# Substitutions in a minibinder against a DUF559 domain-containing protein

The target is a bacterial DUF559 domain-containing protein, possibly a single domain of it.

Target sequence: MKLYKFIPYDKELVYRARELRKSETEAERLFWSKILKNKKLIDLKFTRQKPIGNFIVDFYCAKLKLAIEIDGEIHKFQKTRDDERDNLLKQKFGLRILRYKNEDVLNNTKFILDDFIERINKYNPS

Starting binder sequence: MMTLEELRDVAREAVETLEQMKAAGFSPEEVKKSYDGAIEQLKFQGEDSPPEDLAEVVAELKAEGEEVLQ

All structures and changes in affinity described here are computed predictions, not laboratory measurements.

## D9Y/M21I

D9Y/M21I decreases predicted affinity relative to the starting design, which serves as the template until a mutant improves on it. In binder helix 1, Tyr9 still lies against target Lys45, and Ile21 against target Phe6 and Pro8. However, binder Thr17 loses contact with target Phe6, and binder Phe26 with target Tyr4. The branched isoleucine may disturb neighboring packing, or removing a negative charge beside the lysine may be costly.

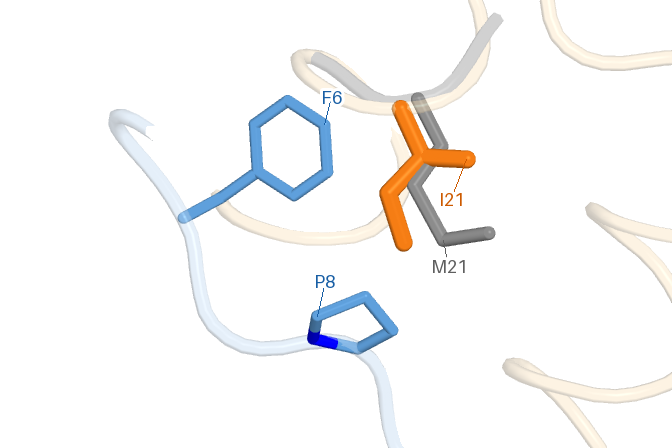
M21I beside target Phe6 and Pro8, with the old side chain in gray, the new one in orange and target residues in blue. Only one of the repeated predictions is pictured each time, with dashes for its possible hydrogen bonds; the discussion ignores those that don't recur across predictions.

## S34M/E47I

With S34M/E47I, predicted affinity decreases sharply, and the binder cannot be placed reliably on the target. In the template, Ser34 of helix 2 hydrogen-bonds to the backbone of target Tyr9, and the loop residue Glu47 forms a salt bridge with target Arg21. Hydrophobic side chains cannot reproduce these polar interactions, although the pair does not reveal which loss matters.

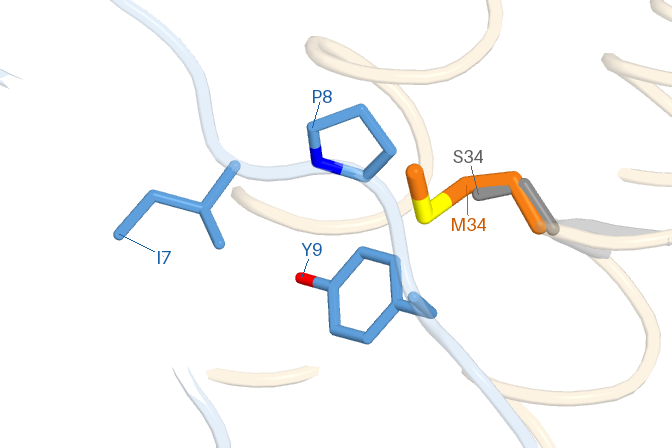
S34M near target Ile7, Pro8 and Tyr9, with the mutant overlaid on the template's pose.

## E5D/F26L

E5D/F26L increases predicted affinity, and this mutant becomes the template. Binder position 5, in helix 1, makes no consistent target contact as either glutamate or aspartate. In the binder's loop, Leu26 keeps the contact that phenylalanine made with target Phe6 but no longer reaches target Tyr4. Binder Thr17 also loses touch with Phe6. These contact changes do not explain the gain.

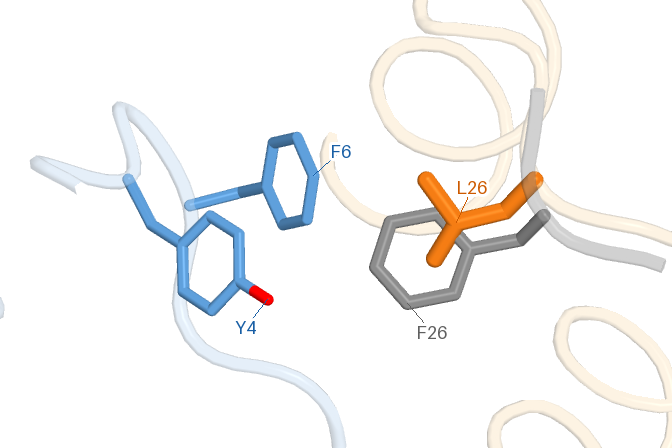
F26L shown with target Tyr4 and Phe6.

## T17I/A38I

The T17I/A38I mutant shows a large decrease in predicted affinity and has no dependable binding arrangement. Binder Thr17 in helix 1 and Ala38 in helix 2 both rest against target Tyr9 in the template. Isoleucine is compatible with an aromatic ring in principle, but the added bulk may leave too little room for this one.

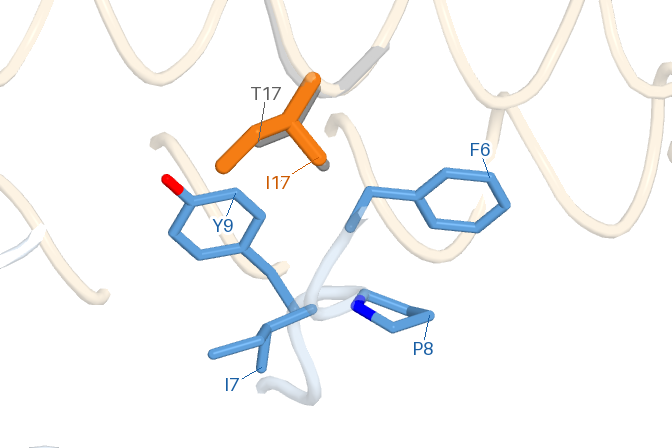
T17I superimposed on the template's pose, alongside target Phe6, Ile7, Pro8 and Tyr9.

## F44Y/E47Q

F44Y/E47Q strongly decreases predicted affinity. In binder helix 2, Tyr44 retains the phenylalanine's contacts with target Val14, Ala17, Arg18 and Arg21, but trades Gln49 for Pro51 and loses the backbone hydrogen bond to Arg21. Binder Gln47 only grazes that arginine, where glutamate formed a salt bridge, and binder Glu6 no longer leans on target Lys45. The added hydroxyl may shift the ring within its site, with the lost charge possibly contributing.

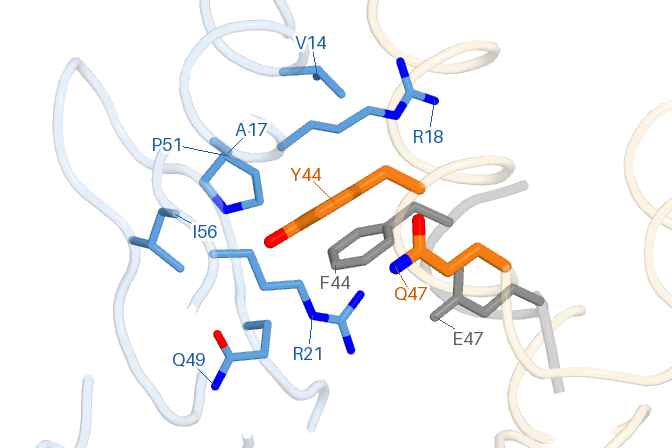
F44Y/E47Q among target residues including Val14, Arg18, Arg21, Gln49 and Pro51.

## V10Y/A38M

For V10Y/A38M, predicted affinity decreases steeply, leaving the binder's position uncertain. The template's Val10, in helix 1, lightly brushes target Tyr9 and Thr47, while its Ala38 sits against the same tyrosine. Both substitutions add volume around that ring. As with T17I/A38I, crowding is a plausible cause, though neither mutant tests position 38 alone.

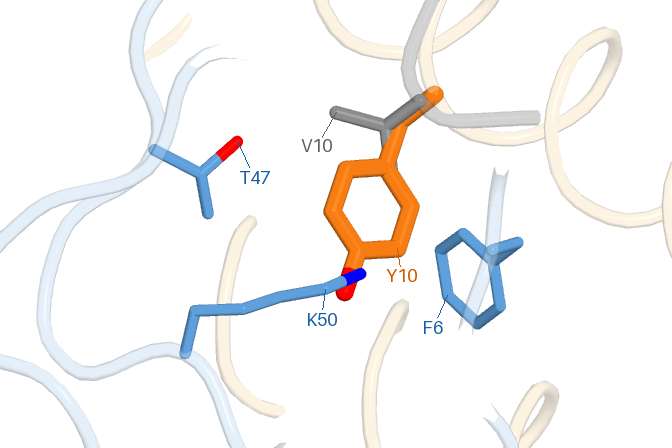
V10Y in the vicinity of target Phe6, Thr47 and Lys50.

## G37A/A38G

G37A/A38G produces a large decrease in predicted affinity, and no reliable complex emerges. In helix 2 of the template, Gly37 makes glancing contact with target Tyr9, Asp10, Lys11 and Val14. A methyl group there could obstruct the close approach of the helix. Glycine at binder position 38, meanwhile, removes the methyl that meets Tyr9 and may make the helix less stable.

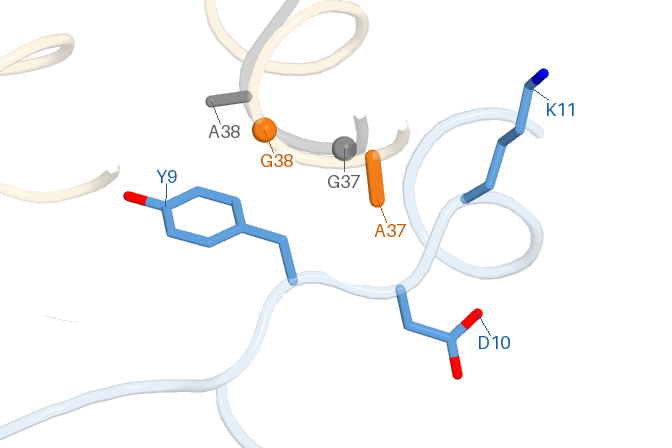
G37A/A38G next to target Tyr9, Asp10 and Lys11.

## E40D/K43Y

In the E40D/K43Y mutant, predicted affinity decreases greatly and the binding mode is unresolved. Binder Glu40, in helix 2, normally lies along target Lys11, Val14 and Tyr15 and forms a salt bridge with Arg18, which binder Lys43 only skims. Aspartate keeps the charge but may be too short to reach the arginine. A bulky tyrosine one turn away could also interfere.

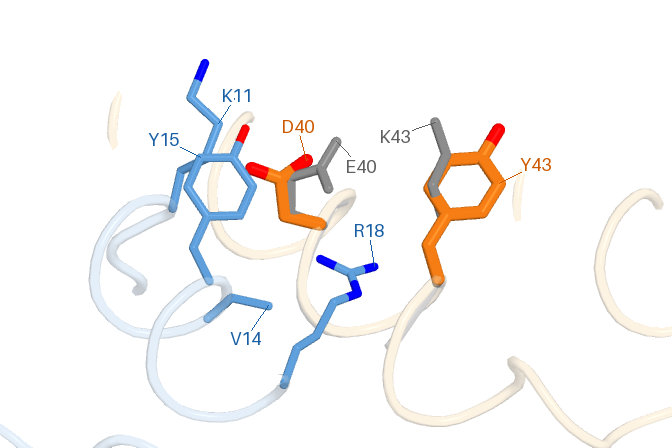
E40D/K43Y placed on the template's pose, with target Lys11, Val14, Tyr15 and Arg18.

## Q20Y/L26K

Q20Y/L26K decreases predicted affinity by a wide margin, with no well-defined placement of the binder. Gln20 in helix 1 and Leu26 in the following loop both contact target Phe6 in the template. Lysine brings a charge to this hydrophobic patch, and tyrosine may crowd it, so either could be responsible.

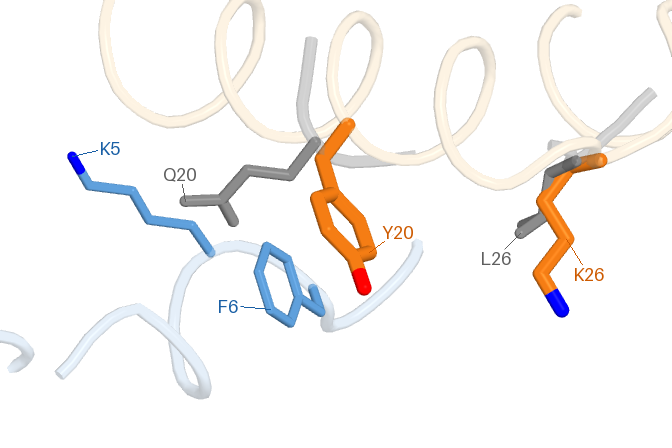
Q20Y/L26K beside target Lys5 and Phe6.

## A14Y/F44Q

With A14Y/F44Q, the decrease in predicted affinity is large, and the modelled complex is unreliable. Binder Ala14, in helix 1, lies close enough to target Tyr9 in the template to form a backbone hydrogen bond, so a tyrosine probably does not fit. Glutamine at binder position 44 removes the aromatic surface that covers target Val14, Ala17 and the neighboring arginines.

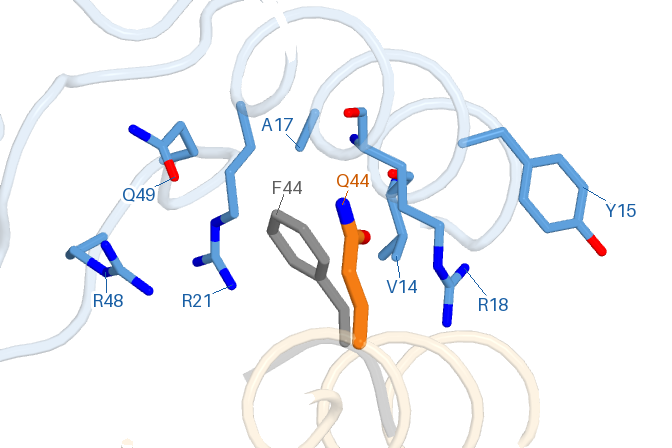
F44Q overlaid on the template's pose, near target Val14, Ala17, Arg18, Arg21 and Gln49.

## E6D/E47V

E6D/E47V leaves predicted affinity essentially unchanged, and the E5D/F26L template is retained. In binder helix 1, Asp6 preserves the salt bridge to target Lys37 and forms another with Lys45, while binder Asp9 loses its own bridge to Lys45. Binder Val47 scarcely reaches target Arg21, and both the salt bridge there and the backbone hydrogen bond from binder Phe44 disappear. The charge at position 47 therefore seems dispensable, unless Asp6 compensates. This points tentatively to S34M and F44Y as the more damaging substitutions in their respective mutants.

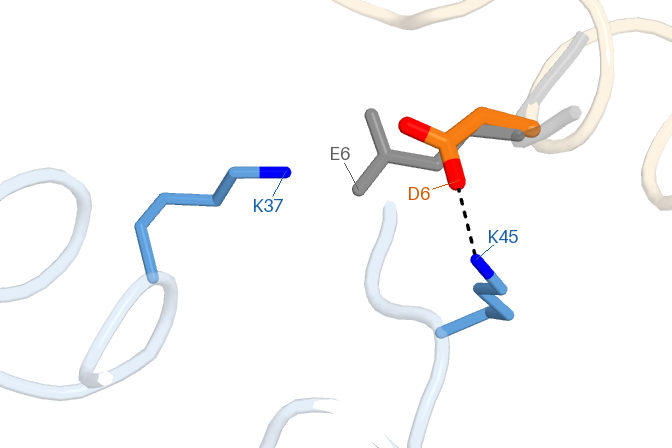
E6D with target Lys37 and Lys45.

## D9Y/Q41A

For D9Y/Q41A, predicted affinity decreases. Binder Tyr9 touches target Lys45 and Thr47 but cannot keep the aspartate's salt bridge. In binder helix 2, Ala41 stays against target Tyr9 and exchanges Val14 for Pro51.

Elsewhere, binder Met2, Glu6 and Val10 gain contacts with target Arg48, Trp32 and Thr47, respectively. Binder Glu6 and Gln45 lose their packing against target Lys45 and Thr47, and binder Ala14 loses its hydrogen bond to target Tyr9. These scattered changes suggest a shifted fit in which the new contacts do not make up for the old.

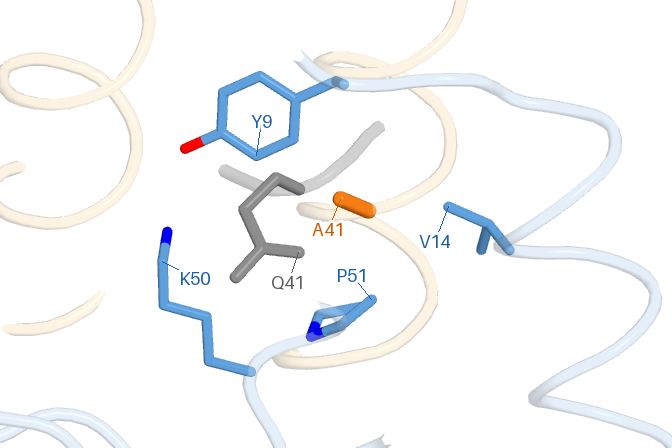
Q41A among target Tyr9, Val14, Lys50 and Pro51.

## D9W/E40D

D9W/E40D sharply decreases predicted affinity. Binder Trp9 rests on target Lys45 without a salt bridge. Binder Asp40 pairs with target Lys11 instead of Arg18 and keeps Val14 but loses Tyr15, consistent with its shorter reach. Binder Gln41 leaves target Val14 to contact and hydrogen-bond with Lys50, and binder Gln45 gains a hydrogen bond to target Arg21. Both mutants containing E40D fare very poorly, suggesting that side-chain length matters here even when charge is conserved.

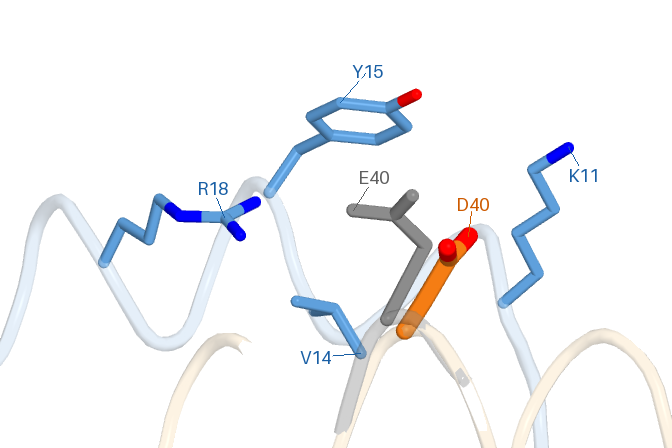
E40D alongside target Lys11, Val14, Tyr15 and Arg18.

## E40W/Q45T

The E40W/Q45T mutant has greatly decreased predicted affinity and no trustworthy orientation on the target. Tryptophan at binder position 40 removes the charge that pairs with target Arg18. The template's Gln45, in helix 2, contacts target Thr47 and hydrogen-bonds to the backbone of Arg48. Threonine may be too short to span that gap, and is also less favorable in a helix.

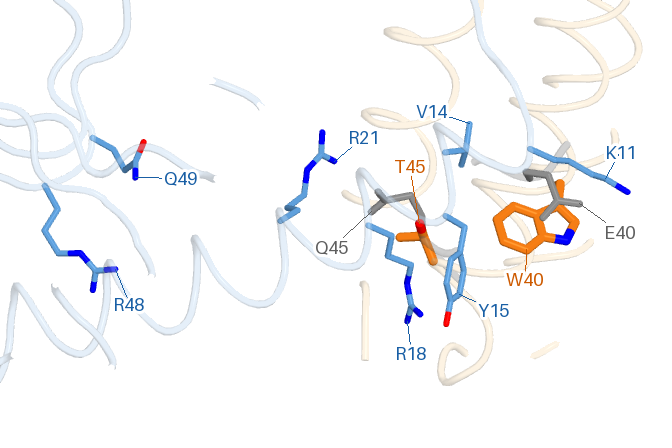
E40W/Q45T with target residues including Lys11, Tyr15, Arg18 and Arg48.

## A14E/S34A

A14E/S34A brings a steep decrease in predicted affinity, and the bound arrangement is uncertain. Both binder positions engage target Tyr9 in the template. Glutamate introduces bulk and charge where Ala14 meets the tyrosine, while S34A removes the hydroxyl that bonds to its backbone. Either change could undermine recognition of this target loop.

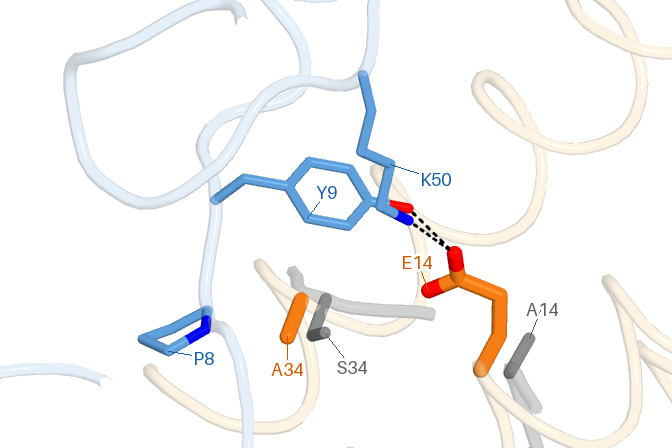
A14E/S34A near target Pro8, Tyr9 and Lys50.

## E13D/L26G

With E13D/L26G, predicted affinity decreases strongly and the binder cannot be positioned with confidence. Binder Glu13, in helix 1, contacts target Ala62 in the template, and aspartate may fall short of it. Glycine at binder position 26 removes the hydrophobic side chain that meets target Phe6. Both substitutions could also loosen the binder's own fold.

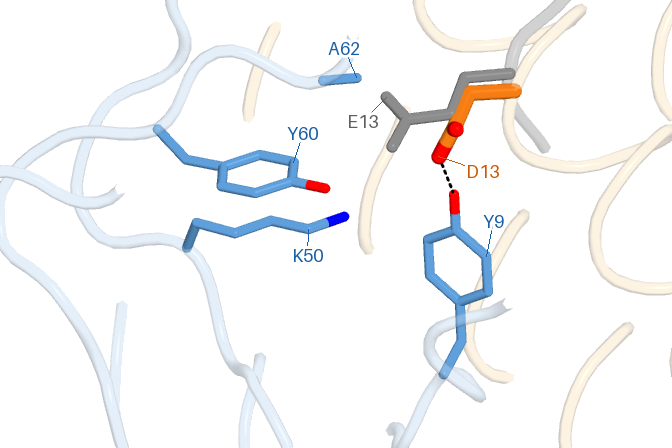
E13D shown with target Tyr9, Lys50, Tyr60 and Ala62.

## F44Q/Q45L

F44Q/Q45L causes a large decrease in predicted affinity, and where the binder sits becomes unclear. In the template, Phe44 covers target Val14, Ala17, Arg18, Arg21 and Gln49, a surface that the smaller, polar glutamine is unlikely to match. Leucine at binder position 45 cannot make the side-chain hydrogen bond to the backbone of target Arg48. Either loss, or both, may unseat this end of helix 2.

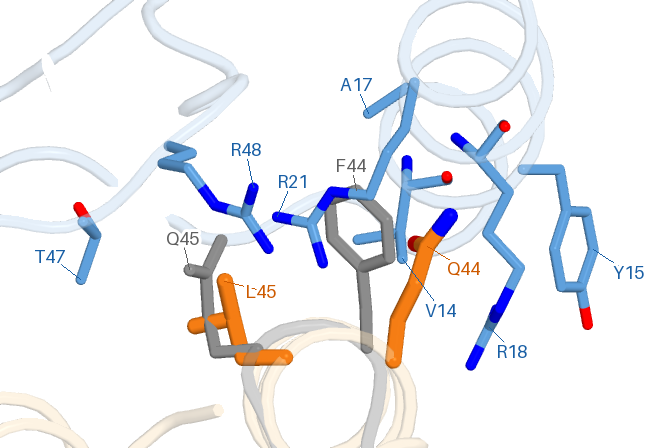
F44Q/Q45L superimposed on the template's pose, with target Val14, Ala17, Arg18, Arg21, Thr47 and Arg48.

## Q20G/Q41F

Q20G/Q41F strongly increases predicted affinity, and both substitutions are kept. Binder Phe41 preserves the glutamine's contacts with target Tyr9 and Val14 and extends to Thr47, Lys50 and Pro51. Binder Gly20 retains only a faint contact with target Phe6. Binder Met1 gains a backbone hydrogen bond to target Lys37, and binder Glu47 a salt bridge to target Arg18, while binder Phe44 loses its backbone hydrogen bond to target Arg21.

The new ring plausibly fills a largely nonpolar hollow that glutamine and alanine leave partly empty, although its effect is not separated from that of Q20G.

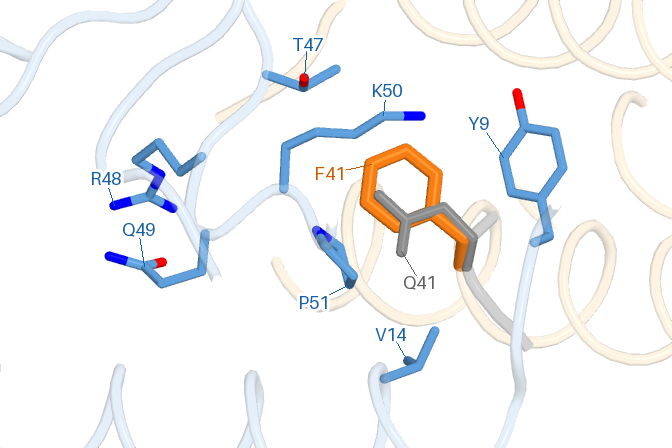
Q41F among target Tyr9, Val14, Thr47, Lys50 and Pro51.

## E5D/Q20G/F26L/Q41F

The best design overall carries E5D/Q20G/F26L/Q41F. Its predicted affinity is far higher than that of the starting binder, and its interface is modelled with confidence.

Final binder sequence: MMTLDELRDVAREAVETLEGMKAAGLSPEEVKKSYDGAIEFLKFQGEDSPPEDLAEVVAELKAEGEEVLQ

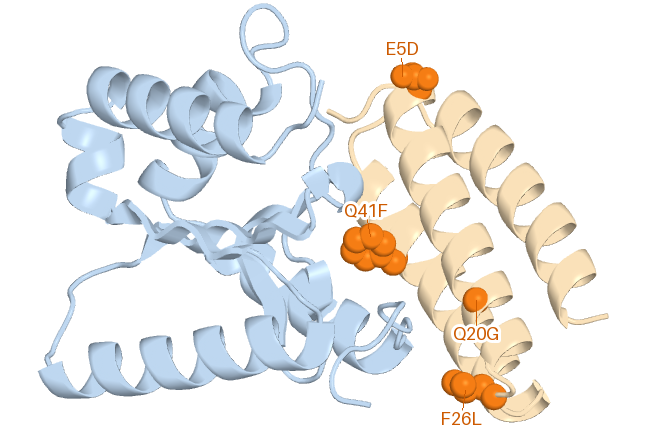
The whole final complex, with the target in pale blue, the binder in pale orange and side chains that differ from the start as orange spheres.

## What the predictions favor

Because every mutant changes two residues, preferences at single positions are inferences. The predictions favor an interface centered on binder helix 2, with Phe41 reaching from target Tyr9 and Val14 to Pro51, and Phe44 covering the target helix from Val14 to Arg21. Mutants with alanine at 41, or glutamine or even tyrosine at 44, lose predicted affinity. Beside these rings, long polar side chains are preferred: binder Glu40 to reach target Arg18, and binder Gln45 to bond to the backbone of target Arg48.

Around target Tyr9, the predictions favor small binder residues, namely Ala14, Thr17, Gly37 and Ala38, with Ser34 supplying a hydrogen bond. Added bulk here appears best avoided. Target Phe6 and Pro8 suit nonpolar partners such as binder Met21 and Leu26, and mutants with lysine or glycine at 26 fare poorly, whereas position 20 can do without a side chain.

Finally, acidic residues at binder positions 5, 6 and 9 complement target Lys37 and Lys45 in the final model. Aspartate at 6 and an uncharged residue at 47 are tolerated together, but every mutant with an aromatic residue at binder position 9 has lower predicted affinity, so the predictions favor keeping the aspartate there.